# Fitting a nanobody to a helix-turn-helix DNA binding domain protein

A tryptophan sits on a strand of the target, a helix-turn-helix DNA binding domain protein, in a site that combines hydrophobic strands with an acidic stretch of loop and helix.

Target sequence: MSTPAQYRKKPVVVEALQWTGDNAEDLAEWATMPCHGAIPGSELICFMSMDDDEIFDTVESMRYDEFRAVGATAALWVNANQSWLPIKDGEWVVKDRLGFYPVEDGVFAETYEPVP

Starting nanobody: QVQLQESGGGLVQAGGSLRLSCAASGRTDSIYKMGWFRQAPGKEREFVAAISWRSGRTKYVDSVKGRFTISRDNSKNTVYLEMNSLKPEDTAVYYCGAIDNSMIRGFPPEAVNYWGQGTQVTVSS

The predicted pose of the binder on its target:
Amino acid sequence: MSTPAQYRKKPVVVEALQWTGDNAEDLAEWATMPCHGAIPGSELICFMSMDDDEIFDTVESMRYDEFRAVGATAALWVNANQSWLPIKDGEWVVKDRLGFYPVEDGVFAETYEPVP
Amino acid sequence: QVQLQESGGGLVQAGGSLRLSCAASGRTDSIYKMGWFRQAPGKEREFVAAISWRSGRTKYVDSVKGRFTISRDNSKNTVYLEMNSLKPEDTAVYYCGAIDNSMIRGFPPEAVNYWGQGTQVTVSS
């Protein structure tokens, strides 16, 4: 018979940057992944503003409409999902060992603290 | 899984026109961008023009703006390069390329997944 036991999560330090609506260049430069396979010397972008002129190349037109409908102002590639996800102004982009993921501002404030 | 077939190259006098075609076959639903590079003898391959497969947005190198037009016909899975007011410095082998990855910004040659065989364009003085 298996029964639940208590565990405490180990602390980890991560990098994070808040999407403000105005800092797309900083996020796009920072939020990159090493190229996979046969594209040496290139980095894969993981962040793009919904106002970027390449946004339709990045997200498909049907997904673009879905993103706009939920109020997205940017798109983030989440490697664990193997897809672009919508994000809004004020959300945090957090980097861990698997890639980038979004965290809502209120949740971020409750669960993360600065490292001195 | 994508094959690219170029056509339309040839010899033309300065000031003349040519139209290059690049037909895509295979898994064409995976294509995000297509475009053209060119390589003159003794030079590196240079970007010429690109078109977004889905949106139709275009980009050009400055030296061809106003003279070259890239377009697509999705019903034929074909991209065209209309080249007008040709100059001797446009002489090169023109290569069609396709990118099948949505995480690539621009049209860098190192990110091109599929290349055509090249078609020679020669512009005589």

Nanobody residues are numbered sequentially, not by an antibody scheme. Every structure and effect on binding described here comes from computation, not experiment.

## CDR3 positions 104 and 105

Changing the binder's isoleucine 104 to phenylalanine leaves it about as sticky toward the target in the prediction. The starting design has no reliable placement, whereas Phe104 rests against target Ile39 and Leu44. These hydrophobic contacts bring no clear gain, so the starting design remains the current lead.

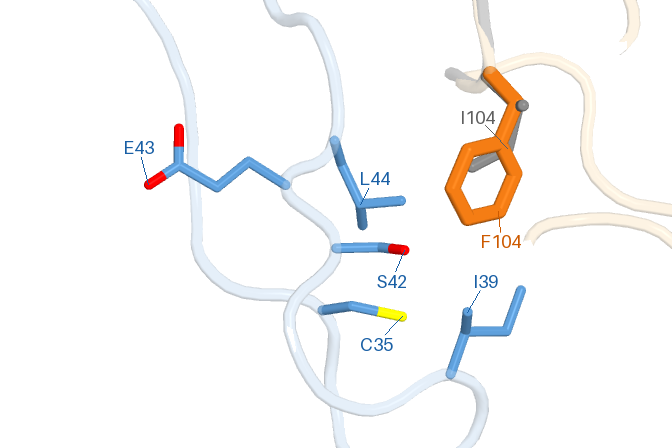
Isoleucine 104 (gray) to phenylalanine (orange), with target residues including Ile39 and Leu44 in blue. Here and below, any dashes link polar atoms that lie close in one sampled model; only those that persist from model to model count as bonds in the text.

With arginine 105 changed to proline, predicted binding is weaker than for the current lead. Neither design settles convincingly on the target, so contacts cannot explain the loss. The change is dropped.

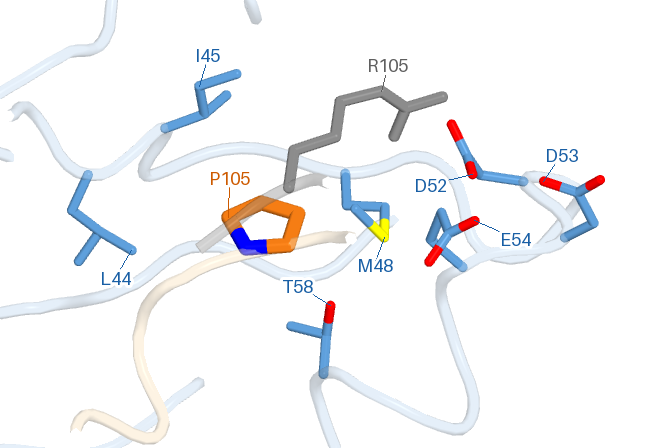
Arginine 105 to proline, with target Asp52, Asp53 and Glu54.

## CDR1, CDR2 and the target helix

Changing tyrosine 32 to tryptophan, in CDR1, seems to help in the model. The binder now takes a definite position, with Trp32 lying against target Asp57 and Thr58 on the helix and Glu60 just beyond. The larger ring plausibly covers this surface better. This mutant becomes the current lead.

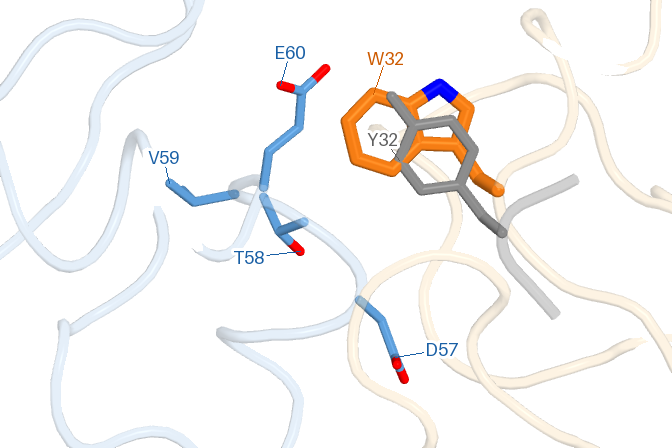
Tyrosine 32 to tryptophan, with target Asp57, Thr58 and Glu60.

In CDR2, changing arginine 57 to serine is predicted to make the binder less sticky. The binder's Arg57 leans on target Phe56, and the mutant can no longer be placed with confidence. Serine is probably too short to supply that contact, and arginine stays.

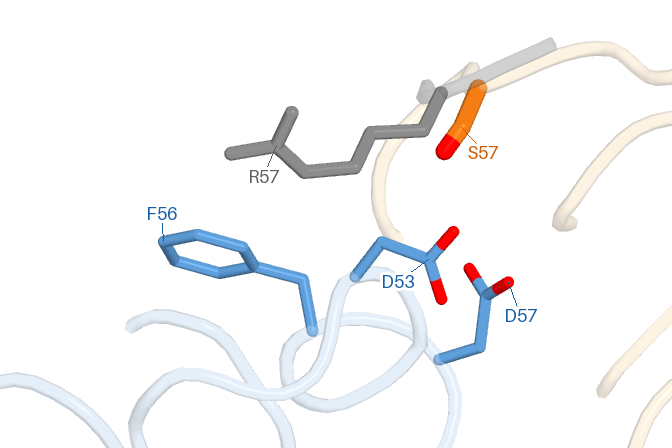
Arginine 57 to serine, with target Asp53, Phe56 and Asp57.

## CDR3 between helix and strands

With serine 102 changed to asparagine, computed binding is far stronger than for the current lead. Ser102 touches target Thr58 and hydrogen-bonds to target Trp84. Asn102 still touches Thr58, adds a hydrogen bond to that residue's backbone, and bonds to Trp84 through its own backbone. Its longer amide side chain may let it tie helix to strand. The gain comes even though the binder's Arg54, Arg57 and Arg105 lose their packing against target Glu60, Phe56 and Glu54, respectively. Asn102 is carried forward.

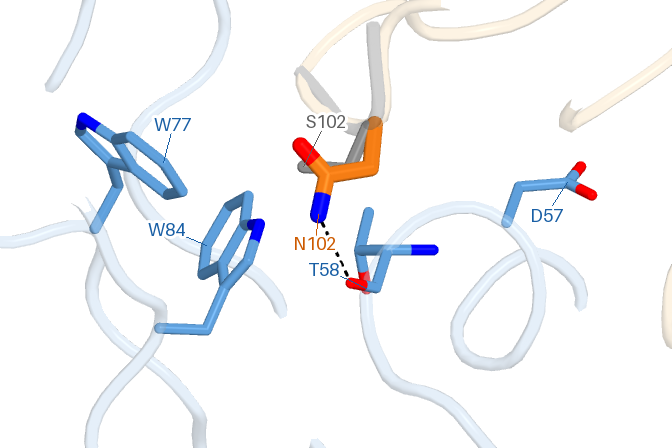
Serine 102 to asparagine, with target Thr58 and Trp84.

Changing asparagine 102 to arginine together with isoleucine 104 to glycine seems to hurt predicted binding badly. In the current lead, Asn102 makes its hydrogen bonds while Ile104 only grazes target Glu43, Leu44, Ile45 and Glu54. The mutant has no dependable placement and is discarded. Lost hydrogen bonds or a floppier loop could be responsible, but the paired changes cannot be separated.

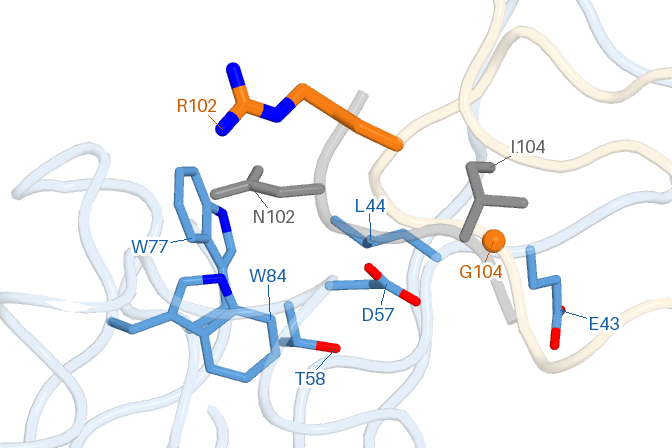
Asparagine 102 to arginine and isoleucine 104 to glycine, with target Glu43, Leu44, Thr58 and Trp84.

Changing arginine 105 to methionine renders the modelled binder far less sticky. Arg105 forms salt bridges with target Asp52 and Glu54, whereas the mutant finds no convincing position. Methionine is long but neutral, which suggests that this acidic loop needs a positive partner. The current lead stands.

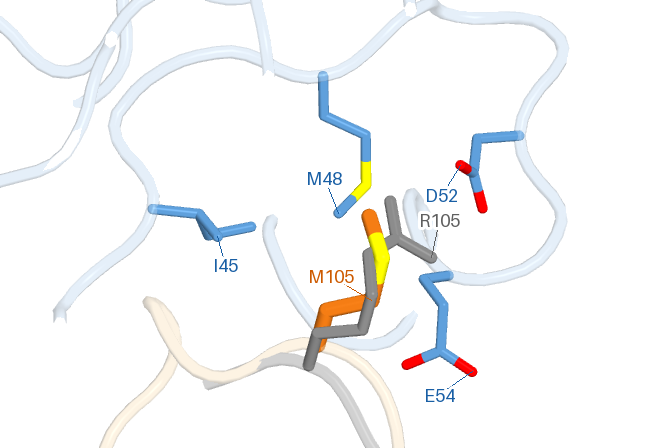
Arginine 105 to methionine, with target Met48, Asp52 and Glu54.

With methionine 103 changed to tyrosine, binding is expected to be far weaker than for the current lead. Met103 nestles among target Met33, Leu44, Ile45 and Trp77, and its backbone hydrogen-bonds to that of Ile45. The mutant's placement is uncertain. A flexible, nonpolar chain probably fits where a rigid ring with a hydroxyl cannot, and methionine is kept.

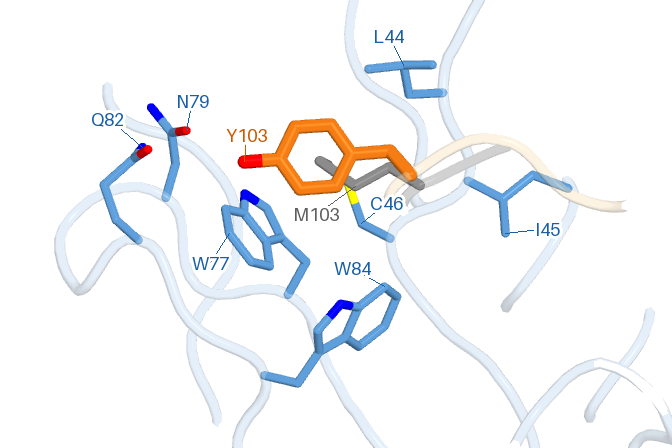
Methionine 103 to tyrosine, with target Leu44, Ile45, Trp77 and Trp84.

## The flanks of the interface

Changing isoleucine 104 to valine and alanine 111 to leucine, both in CDR3, seems to help predicted binding. Val104, like isoleucine, only brushes the target. Ala111 has no lasting contact, but Leu111 reaches Cys35 in a target loop. Meanwhile the binder's Met103 loses its packing against target Ile45. The new hydrophobic contact is a plausible cause of the gain, though this mutant isolates neither change. Both enter the current lead.

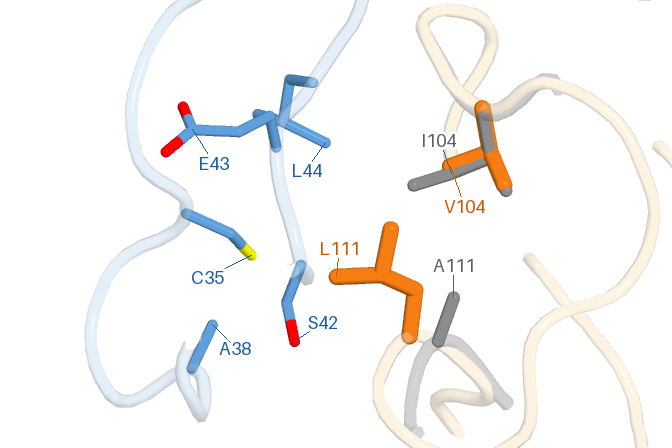
Isoleucine 104 to valine and alanine 111 to leucine, with target Cys35, Glu43 and Leu44.

Returning tryptophan 32 to tyrosine makes the binder less sticky in the calculation. Trp32 presses against target Asp57, Thr58 and Glu60, while Tyr32 merely skims Asp57 and Glu60. This supports the idea that the broader ring matters, and tryptophan stays.

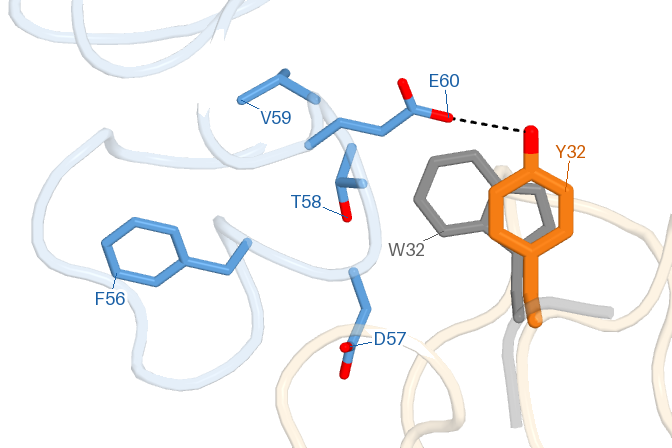
Tryptophan 32 to tyrosine, with target Asp57, Thr58 and Glu60.

## CDR3 across the acidic stretch and strands

With arginine 105 changed to lysine, predicted binding is about the same as for the current lead. Lys105 preserves the salt bridges to target Asp52 and Glu54 and adds packing against Ile45 and Met48. Positive charge appears to matter more than which group carries it. The current lead keeps arginine.

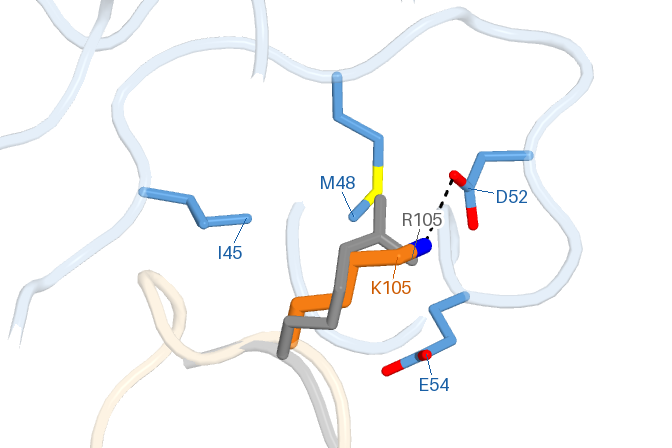
Arginine 105 to lysine, with target Ile45, Met48, Asp52 and Glu54.

Changing asparagine 102 to phenylalanine seems to hurt greatly in the model. Asn102 links target Thr58 and Trp84, whereas the rejected mutant has no trustworthy placement. The phenyl ring cannot replace the amide's hydrogen bonding and may also be too bulky.

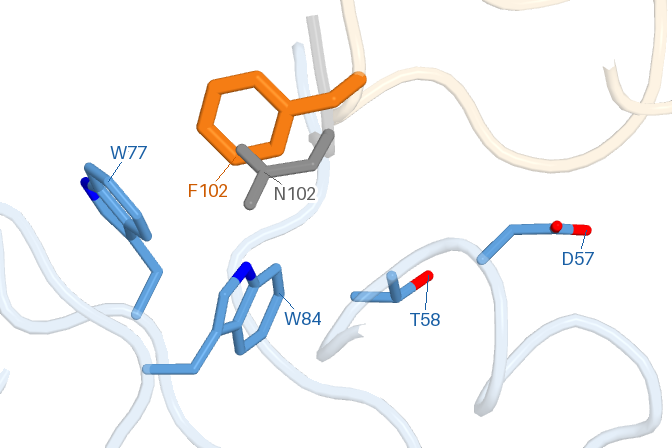
Asparagine 102 to phenylalanine, with target Thr58, Trp77 and Trp84.

Changing asparagine 102 to arginine along with methionine 103 to tyrosine is predicted to render the binder far less sticky. The changes replace both the link to target Thr58 and the side chain now lodged among target Met33, Leu44, Trp77 and Trp84. No reliable arrangement emerges, and the pair is dropped. Tyrosine alone is already very damaging in an earlier lead, so this says little about arginine.

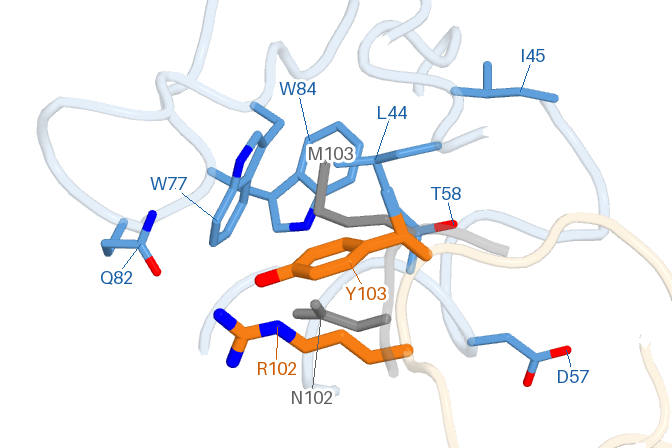
Asparagine 102 to arginine and methionine 103 to tyrosine, with target Leu44, Thr58, Trp77 and Trp84.

With only asparagine 102 changed to arginine, computed binding is far weaker than for the current lead. Arg102 forms a salt bridge with target Glu60 but gives up Thr58 and Trp84. The binder's Ser55 gains a hydrogen bond to target Asp57, and its Asn101 meets target Leu44. However, binder Lys33 loses its salt bridge and packing with target Asp57, and binder Arg57 stops resting on target Asp53. The long side chain apparently shifts the interface at a cost the new contacts do not repay. Asparagine stays.

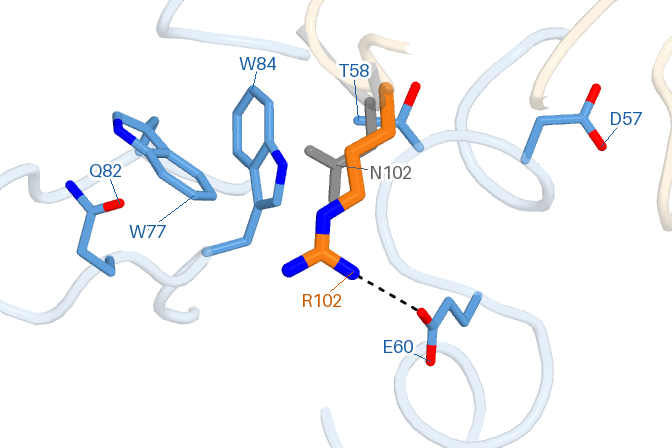
Asparagine 102 to arginine, with target Asp57, Thr58, Glu60 and Trp84.

## The target loop around Cys35

Returning the binder's leucine 111 to alanine seems to hurt predicted binding. The contact with target Cys35 disappears, presumably because a methyl group cannot reach it. Since Val104 is unchanged, this mutant isolates a contribution from leucine, which is retained.

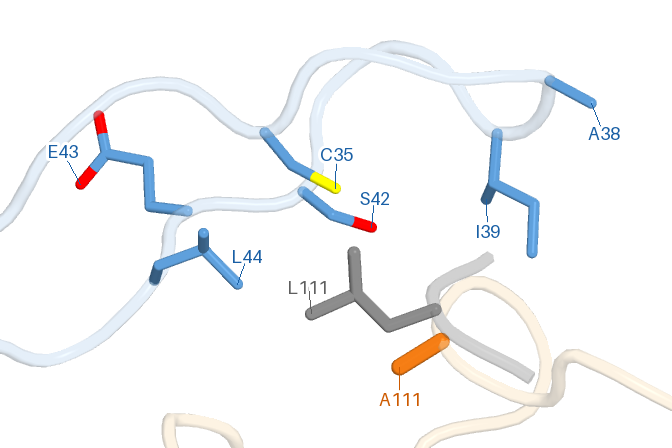
Leucine 111 to alanine, with target Cys35, Ala38 and Ile39.

## The whole interface

The best design carries tyrosine 32 to tryptophan, serine 102 to asparagine, isoleucine 104 to valine and alanine 111 to leucine. It is predicted to bind far better than the starting nanobody, through a confidently modelled interface.

Final sequence: QVQLQESGGGLVQAGGSLRLSCAASGRTDSIWKMGWFRQAPGKEREFVAAISWRSGRTKYVDSVKGRFTISRDNSKNTVYLEMNSLKPEDTAVYYCGAIDNNMVRGFPPELVNYWGQGTQVTVSS

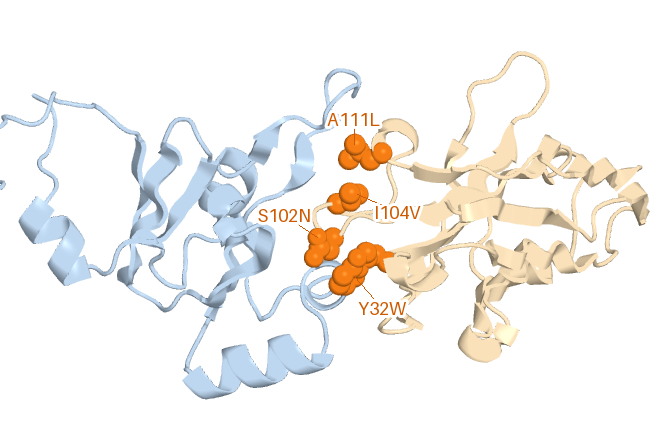
The final complex, with the target pale blue, the binder pale orange and the side chains that differ from the start as orange spheres.

The predictions favor a binder whose CDR3 meets each part of this site with matching chemistry: asparagine at 102 to hydrogen-bond with target Thr58 and Trp84, methionine at 103 against the hydrophobic strands, and arginine or lysine at 105 for target Asp52 and Glu54. On the flanks they favor tryptophan at 32 over the helix and leucine at 111 against target Cys35. Valine at 104 has no separately demonstrated benefit.

They also favor keeping the binder's Arg57, which in the final model pairs with target Asp53. Binder Lys33 and Lys59 add salt bridges to the acidic stretch, though neither is tested by a change. The choices to avoid, by these predictions, are phenylalanine or arginine at 102, tyrosine at 103, uncharged methionine or proline at 105, and smaller side chains at 32, 57 and 111.